# A nanobody against a bacterial hydrolase

The starting design, a 124-residue nanobody, sits with all three CDR loops against one patch of a bacterial hydrolase.

Target: MSPRLDPERAALVVVDVQEGFRKAIPDFGAVAAATATLIRGAEALDVPVIVTEQYPKGLGPTASEVAERLPDGVEPIAKTVFSAASADGFALGGREQAIVCGIETHVCVNQTVLELLDSGIEVHVVADAVGSRSEANRQLGLAKAERAGAWITSVETALFELLGEAGTERFKAVQRLVLEYAP

Starting design: DVQLVESGGGLVQPGGSLRLSCAYSGSDYGILIMDWYRQAPGKERELVAGIEDIPFVGADSTNYADSVKGRFTISRDSAKNTVYLQMNSLKPEDTAVYYCNAKNDFFYFDFEYWGQGTQVTVSS

Predicted complex (target, then binder):
Amino acid sequence: MSPRLDPERAALVVVDVQEGFRKAIPDFGAVAAATATLIRGAEALDVPVIVTEQYPKGLGPTASEVAERLPDGVEPIAKTVFSAASADGFALGGREQAIVCGIETHVCVNQTVLELLDSGIEVHVVADAVGSRSEANRQLGLAKAERAGAWITSVETALFELLGEAGTERFKAVQRLVLEYAP
Amino acid sequence: DVQLVESGGGLVQPGGSLRLSCAYSGSDYGILIMDWYRQAPGKERELVAGIEDIPFVGADSTNYADSVKGRFTISRDSAKNTVYLQMNSLKPEDTAVYYCNAKNDFFYFDFEYWGQGTQVTVSS
């Protein structure tokens, strides 16, 4: 099994990047910016995007930085279960690779990763696009995901893997996104 | 942050009616509990009526102080970001400043906001 992301096999799963977390997550702005970059890259590469919201009446809508970048027709899926994969309406559309980002690394992200792995999906967790209220819990969520068989990646790593080659129009689009994101 | 603005207070005769409004802005998400409190001169602020989103159910629950049951009705119009207190059969004992209160104590939050208050005076 090659761990290389393939734009024909991958889907981006954005877990619960909601306004209600903004003051509770120390690096919320960075997680939101990374997520927005992933969404723009996914769109440029024709990778489908799935977005969930944990009880949005209580935690608010998807953060504005992320919501403004959603492809036309993509609506967040409201859920009360922790795993996005168990949410009503969640579907990877036959895609075999999941690129996972969001909040919290050790809660909803963790359970989404574990459930997708149990379903036979290849999972890549984007370390610079996940957040938790504490760094200790973020690190534990990442470590648990890796031990369970997920690949740990970054925004730049994931986008260049999906792209695969230089010198195309898609390469120029992705390169611009990466340069703009570069914190 | 949430801002709450009460209106609809005033002077009314015993047996009369008033409808208080609490308009909220800044955000309508994350507000799960909306309460009306009142404070009469020299007394502690007391809960009058509350309306609460029951988490994960999608329905509202209401509650009332015993002294106002059957006379007051709390309601919410989410489309207008407004909570109402319909006060019927008003008595001199209902004279107070009425305050709107908004809360979220869901999981990671514990916030509470208060309005500035609106005076209700029941006298002939």
């Amino acid at each position: 099994m090659s761990p290389r992301l393939d734009p024909e096999r991958a889907a981006l799963v954005v877990v619960d990047v909601q306004e209600g977390f903004r003051k509770a997550i120390p690096d919320f702005g960075a997680v939101a910016a990374a997520t927005a970059t992933l969404i723009r890259g996914a769109e440029a590469l024709d990778v489908p995007v799935i977005v969930t919201e944990q009880y949005p009446k209580g935690l608010g809508p998807t953060a504005s930085e992320v919501a403004e970048r959603l492809p036309d027709g993509v609506e967040p899926i409201a859920k009360t279960v922790f795993s996005a994969a168990s949410a009503d309406g969640f579907a990877l559309g036959g895609r075999e690779q999941a690129i996972v980002c969001g909040i919290e690394t050790h809660v909803c992200v963790n359970q989404t990763v574990l459930e997708l792995l149990d379903s036979g999906i290849e999972v890549h967790v984007v370390a610079d696009a996940v957040g938790s209220r504490s760094e200790a819990n973020r690190q534990l969520g990442l470590a648990k995901a890796e031990r369970a068989g997920a690949w740990i990646t970054s925004v730049e790593t994931a986008l260049f893997e999906l792209l695969g080659e230089a010198g195309t129009e898609r390469f120029k689009a992705v390169q611009r996104l990466v340069l703009e994101y570069a914190p | 942050d949430v801002q709450l603005v009460e209106s609809g207070g005033g002077l009314v005769q015993p047996g009369g009616s008033l409808r208080l409004s609490c308009a909220y802005s800044g955000s309508d998400y994350g507000i799960l509990i909306m309460d009306w409190y009142r404070q009469a001169p020299g007394k502690e602020r007391e809960l009058v009526a509350g309306i609460e989103d029951i988490p994960f159910v999608g329905a509202d629950s209401t509650n009332y102080a015993d002294s106002v049951k059957g006379r007051f009705t709390i309601s919410r119009d989410s489309a207008k970001n407004t909570v109402y207190l319909q006060m019927n059969s008003l008595k001199p004992e209902d004279t107070a400043v009425y305050y709107c209160n908004a809360k979220n104590d869901f999981f990671y939050f514990d916030f509470e906001y208060w309005g500035q208050g609106t005076q209700v005076t029941v006298s002939s």

Numbering is sequential along each chain, not an antibody scheme. CDR1 lies along the target's Lys57 to Pro61, CDR2 meets its Tyr55, Lys57 and Thr80, and aromatic CDR3 residues cover its Gly20, Phe21, Leu59 and Arg133. All structures and binding outcomes here come from a model, not from measurement.

Mutations are in the binder. Each mutant is compared with the parent sequence, meaning the best design so far, which carries forward unless replaced.

## Across the three loops

What's the predicted effect of Y29L with Y108R on binding?

Result: Strongly negative. In the parent, the binder's Tyr29 rests on the target's Glu19, Gly60 and Pro61, and Tyr108 on its Phe21 and Arg133. The mutant cannot be placed reliably. Losing ring surface or bringing a positive charge near Arg133 could be responsible.

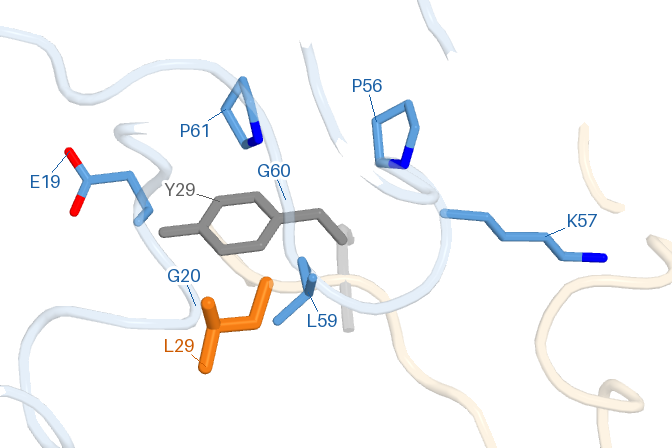
Y29L near the target's Glu19, Gly60 and Pro61, with the old side chain gray, the new one orange and target residues blue. Here and below, any dashes link polar atoms that lie close in one sampled model; only those that persist from model to model count as bonds in the text.

Is predicted binding lost with F106V?

Result: Yes, it declines. Phe106 in CDR3 covers the target's Tyr55, Gly58 and Leu59. Valine offers less surface, but the mutant's pose is too uncertain to show why it suffers in this background.

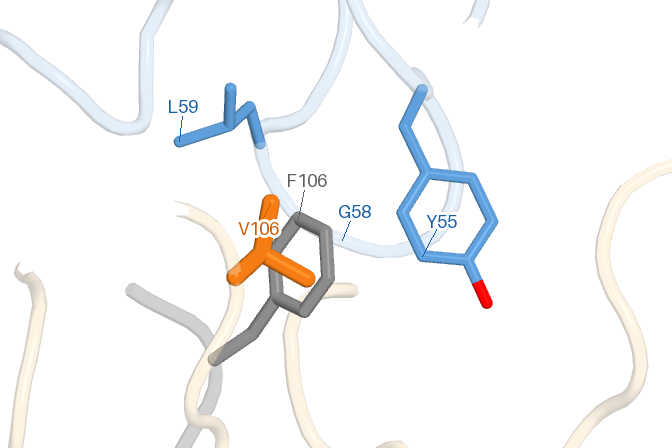
F106V beside the target's Tyr55, Gly58 and Leu59.

How does D53E affect modelled binding?

Result: Reduced binding. Asp53 in CDR2 hydrogen-bonds to the target's Tyr55 and forms a salt bridge with its Lys57. Glutamate keeps the charge, yet no dependable pose emerges, suggesting that its extra carbon misplaces the carboxylate.

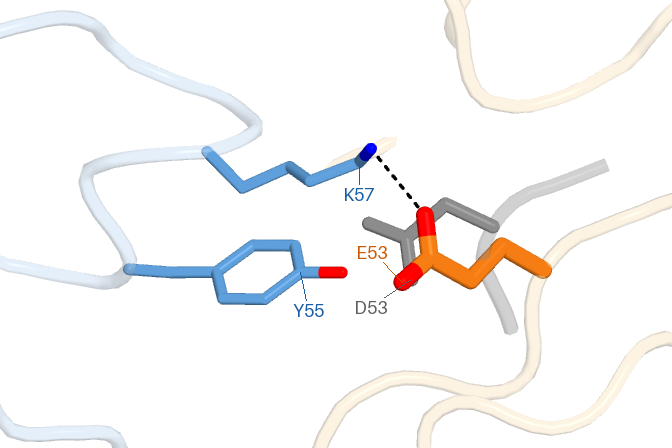
D53E beside the target's Tyr55 and Lys57.

What's the expected effect of G30L with P55L?

Result: Strongly negative. The binder's Gly30 makes a backbone-to-backbone hydrogen bond with the target's Lys57, and Pro55 leans on the target's Tyr55. The mutant has no trustworthy placement. Glycine and proline both shape loops, so either mutation might distort the fit.

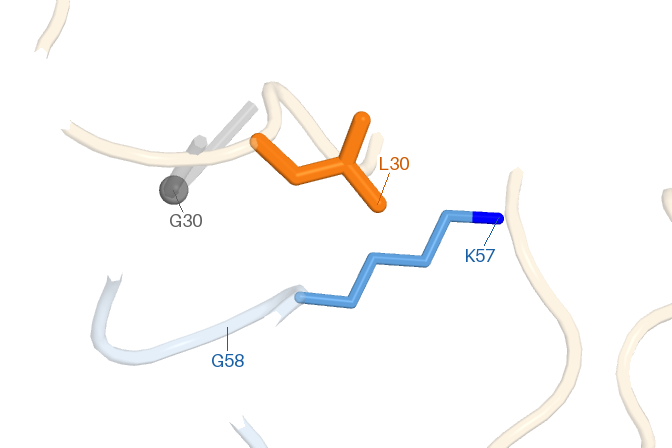
G30L near the target's Lys57 and Gly58, with the mutant laid onto the parent's pose.

Is predicted binding lost with L32I and F107I?

Result: No, it improves, and this mutant becomes the parent sequence. In CDR1, Ile32 keeps leucine's contacts with the target's Lys57 and Gly58 and adds Tyr55. In CDR3, Ile107 grazes the target's Gly20, Gly58 and Leu59, where Phe107 had no consistent contact. The binder's Phe56 also shifts from the target's Tyr55 toward Ala78. Neither mutation can be credited alone.

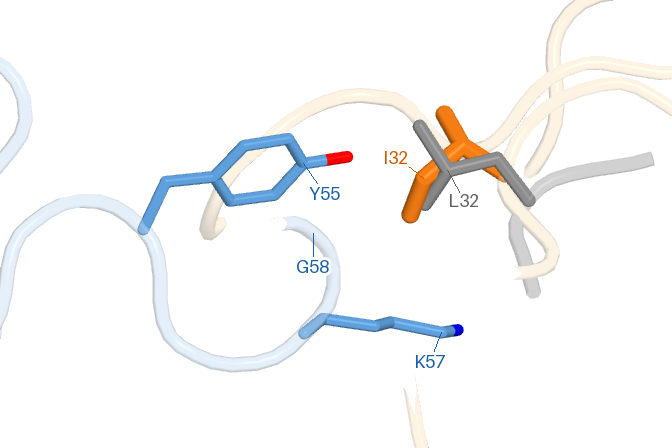
L32I against the target's Tyr55, Lys57 and Gly58.

How do Y29W and F56L together affect computed binding?

Result: Greatly enhanced binding, making this the new parent sequence. Trp29 covers the same target residues as tyrosine in the parent: Glu19, Gly20, Leu59, Gly60 and Pro61. Leu56, like phenylalanine, meets the target's Ala78, Lys79 and Thr80. These unchanged partners don't explain the gain, though a broader ring may suit a glycine-rich surface with exposed backbone.

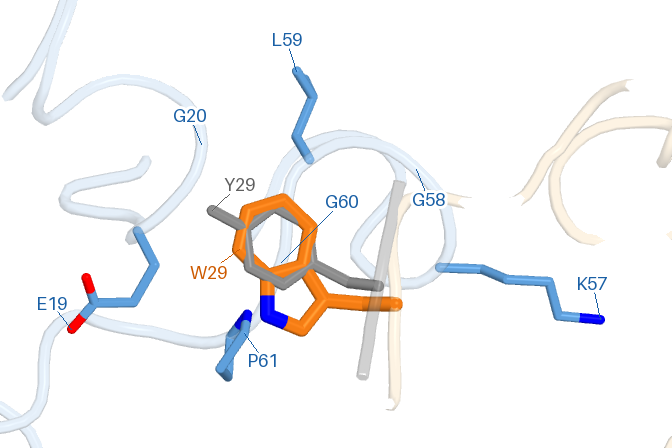
Y29W over the target's Glu19, Gly20, Leu59, Gly60 and Pro61.

## Around the target's Tyr55 and Arg133

What's the predicted effect of L56Y with Y108I?

Result: Strongly negative. The binder's Tyr56 gains a hydrogen bond to the backbone of the target's Ala78 but leaves Lys79. Ile108 keeps the target's Ala24 and Arg133, while losing Phe21 and the hydrogen bond that tyrosine makes to Glu104 in this parent. The new bond apparently cannot offset the combined losses.

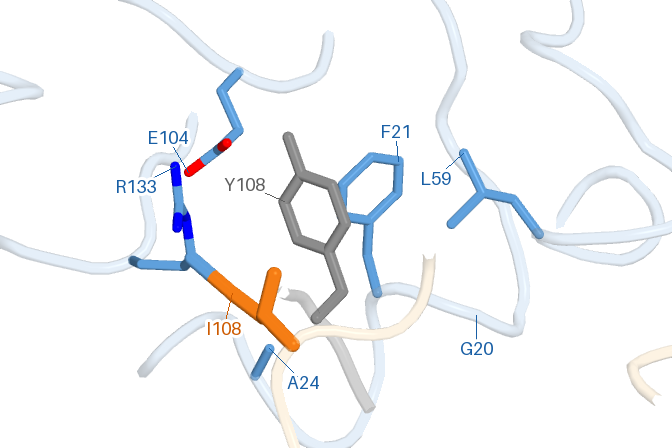
Y108I among the target's Phe21, Ala24, Glu104 and Arg133.

Is modelled binding lost with I32F and P55N?

Result: Yes, it declines sharply. Of the target's Tyr55, Lys57 and Gly58, the binder's Phe32 retains only Gly58, while Asn55 gives up proline's hold on Tyr55. Both mutations withdraw nonpolar contact from the same target ring, a plausible shared cause.

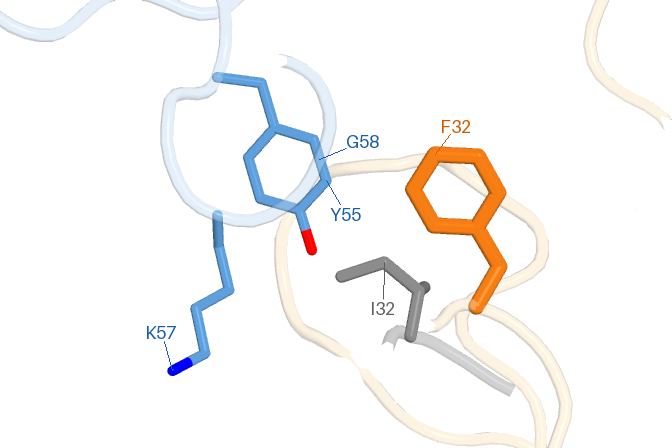
I32F near the target's Tyr55, Lys57 and Gly58.

How does I32N alone affect predicted binding?

Result: Greatly reduced binding. The binder's Asn32 only brushes the target's Tyr55 and loses Lys57 and Gly58. Elsewhere, Asp53 loses its hydrogen bond to that tyrosine, and Leu56 leaves the target's Ala78 and Lys79. A well-fitted hydrophobic side chain here seems to help seat CDR2 too.

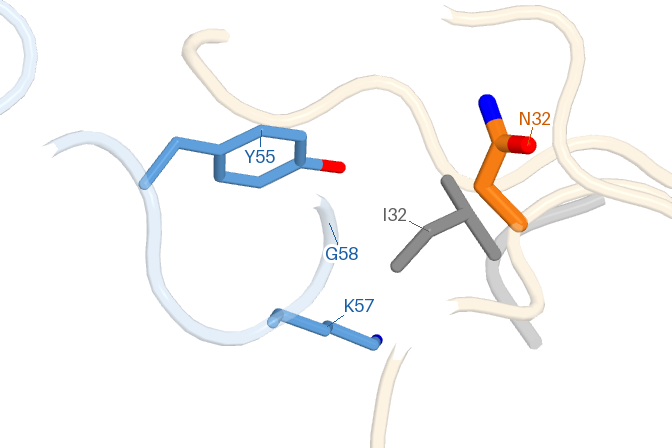
I32N near the target's Tyr55, Lys57 and Gly58.

What's the expected effect of D53K with Y108F?

Result: Strongly negative. Lys53 puts a positive charge where aspartate pairs with the target's Lys57, and Phe108 lacks the hydroxyl for bonding to its Glu104. Charge repulsion is a likely contributor, but the pose is unreliable and the mutations are not separated.

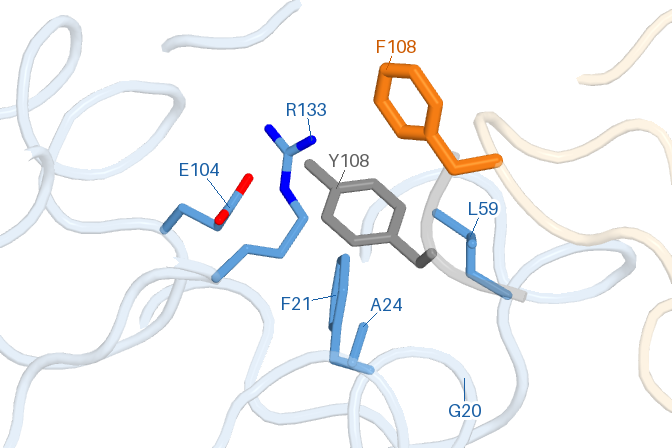
Y108F near the target's Phe21, Glu104 and Arg133, with the mutant laid onto the parent's pose.

## The target's Ala78 to Thr80 strand region and Leu59

Is predicted binding lost with L56F?

Result: Yes, it declines. Both side chains touch the target's Ala78, Lys79 and Thr80, so the difference may lie in shape. This isolated reversal shows that leucine is favored over phenylalanine here and probably contributes to the earlier gain alongside Y29W.

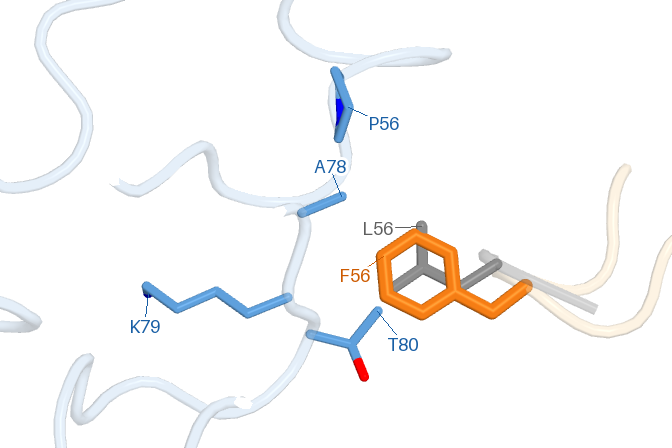
L56F against the target's Ala78, Lys79 and Thr80.

How does F109L affect computed binding?

Result: Essentially unaltered binding, so the parent sequence stays. Leu109 in CDR3 keeps the target's Gly20 and loses Leu59, which the binder's Tyr108 now touches. Its Asn104 also hydrogen-bonds to the backbone of the target's Gly58. These adjustments may compensate for the missing ring.

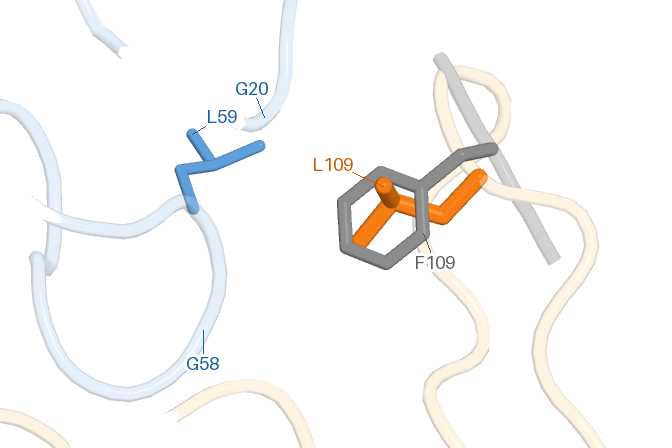
F109L near the target's Gly20 and Leu59.

What's the predicted effect of L56I with I107F?

Result: Strongly negative. The binder's Ile56 makes no lasting target contact, perhaps because branching next to the backbone changes its reach. Phe107 meets the target's Leu59 instead of Arg133, which Ile107 touches in this parent. Neighboring Tyr108 loses the target's Phe21 and Ala24, so both CDR2 and CDR3 are disturbed.

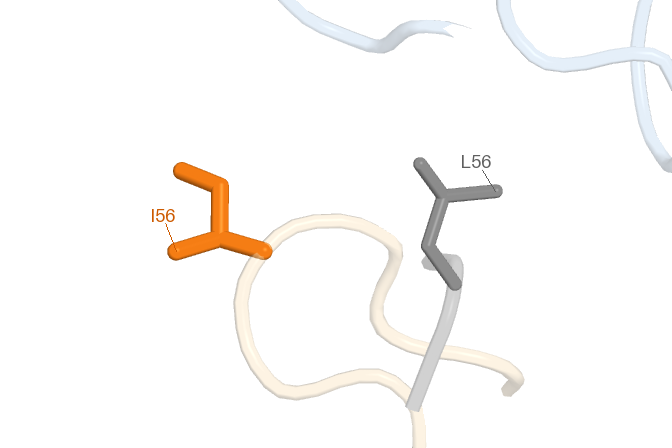
L56I with the parent laid onto the mutant's pose, and no target residue close enough to draw.

## The surface from the target's Tyr55 to Leu59

Is modelled binding lost with L56I and F106L?

Result: Yes, it declines. The binder's Leu106 preserves phenylalanine's contacts with the target's Tyr55, Gly58 and Leu59, while Ile56 again lets go of Ala78, Lys79 and Thr80. That points toward position 56, without proving it responsible.

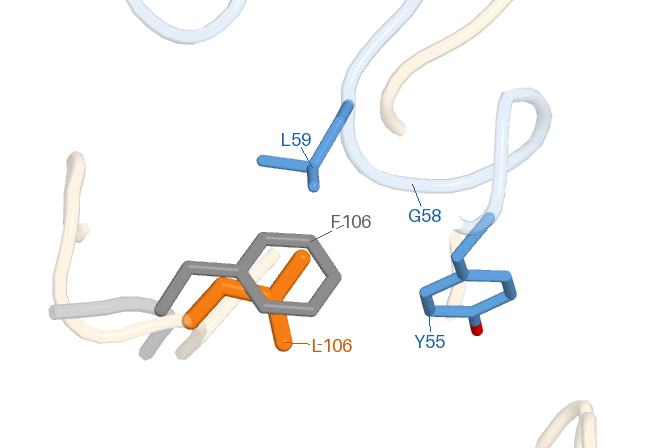
F106L against the target's Tyr55, Gly58 and Leu59.

How do I32N and P55L together affect predicted binding?

Result: Greatly reduced binding. The binder's Asn32 has no persistent contact, and Leu55 merely skims the target's Tyr55. Asp53 and Leu56 suffer the same losses as with I32N alone, so P55L offers no rescue, and its own cost is unclear.

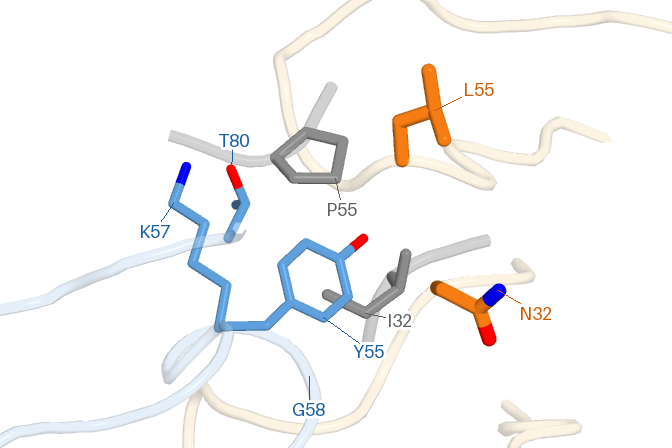
I32N and P55L near the target's Tyr55, Lys57, Gly58 and Thr80.

What's the predicted effect of F106V in the current parent sequence?

Result: Positive, and the mutation is kept. Val106 retains the target's Tyr55 and Gly58 but releases Leu59. The binder's Trp29 gains Gly58, Asn104 hydrogen-bonds to that glycine's backbone, and Phe109 reaches the target's Lys23, while Tyr108 loses Glu104 and Ile107 loses Arg133. Similar shifts occur in poorer mutants, so they don't fully explain the gain. Since F106V sets the starting design back, its value appears to depend on the intervening mutations.

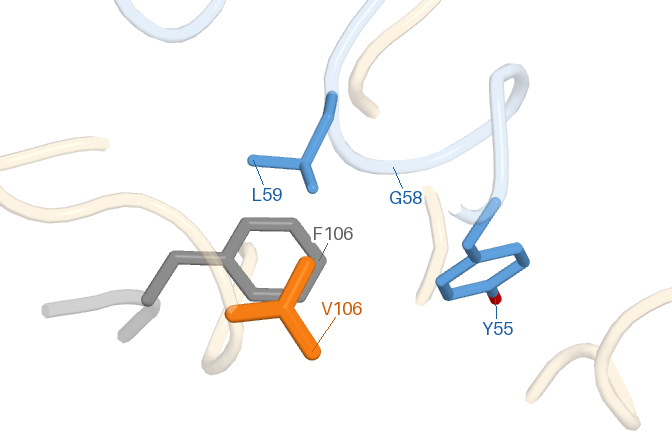
F106V beside the target's Tyr55, Gly58 and Leu59.

## What the target wants from a binder

The best design carries Y29W, L32I, F56L, F106V and F107I. It is predicted to bind far better than the start, with a confidently modelled interface.

Final design: DVQLVESGGGLVQPGGSLRLSCAYSGSDWGIIIMDWYRQAPGKERELVAGIEDIPLVGADSTNYADSVKGRFTISRDSAKNTVYLQMNSLKPEDTAVYYCNAKNDVIYFDFEYWGQGTQVTVSS

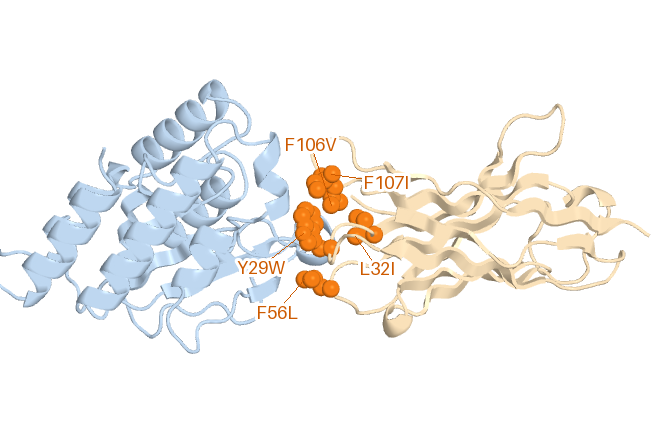
The whole final complex, target pale blue and binder pale orange, with side chains that differ from the start as orange spheres.

The predictions favor a binder gathered around the target's Tyr55 to Pro61. At binder position 32 they favor a compact hydrophobic side chain, and at 53 a short acidic one that engages the target's Tyr55 and Lys57. At 56, leucine suits the target's Ala78 to Thr80, whereas every mutant replacing it with an aromatic or isoleucine fares worse.

The best design also has a broad aromatic at 29, glycine at 30, proline at 55, isoleucine at 107 and tyrosine at 108, though these are changed only in pairs. Its Asn104, never mutated, bonds to the target's backbone. Position 109 tolerates leucine, and valine helps at 106 only in the later background.

The clearest things to avoid are asparagine at 32 and a longer acid at 53, and probably a positive charge facing the target's Lys57 or Arg133.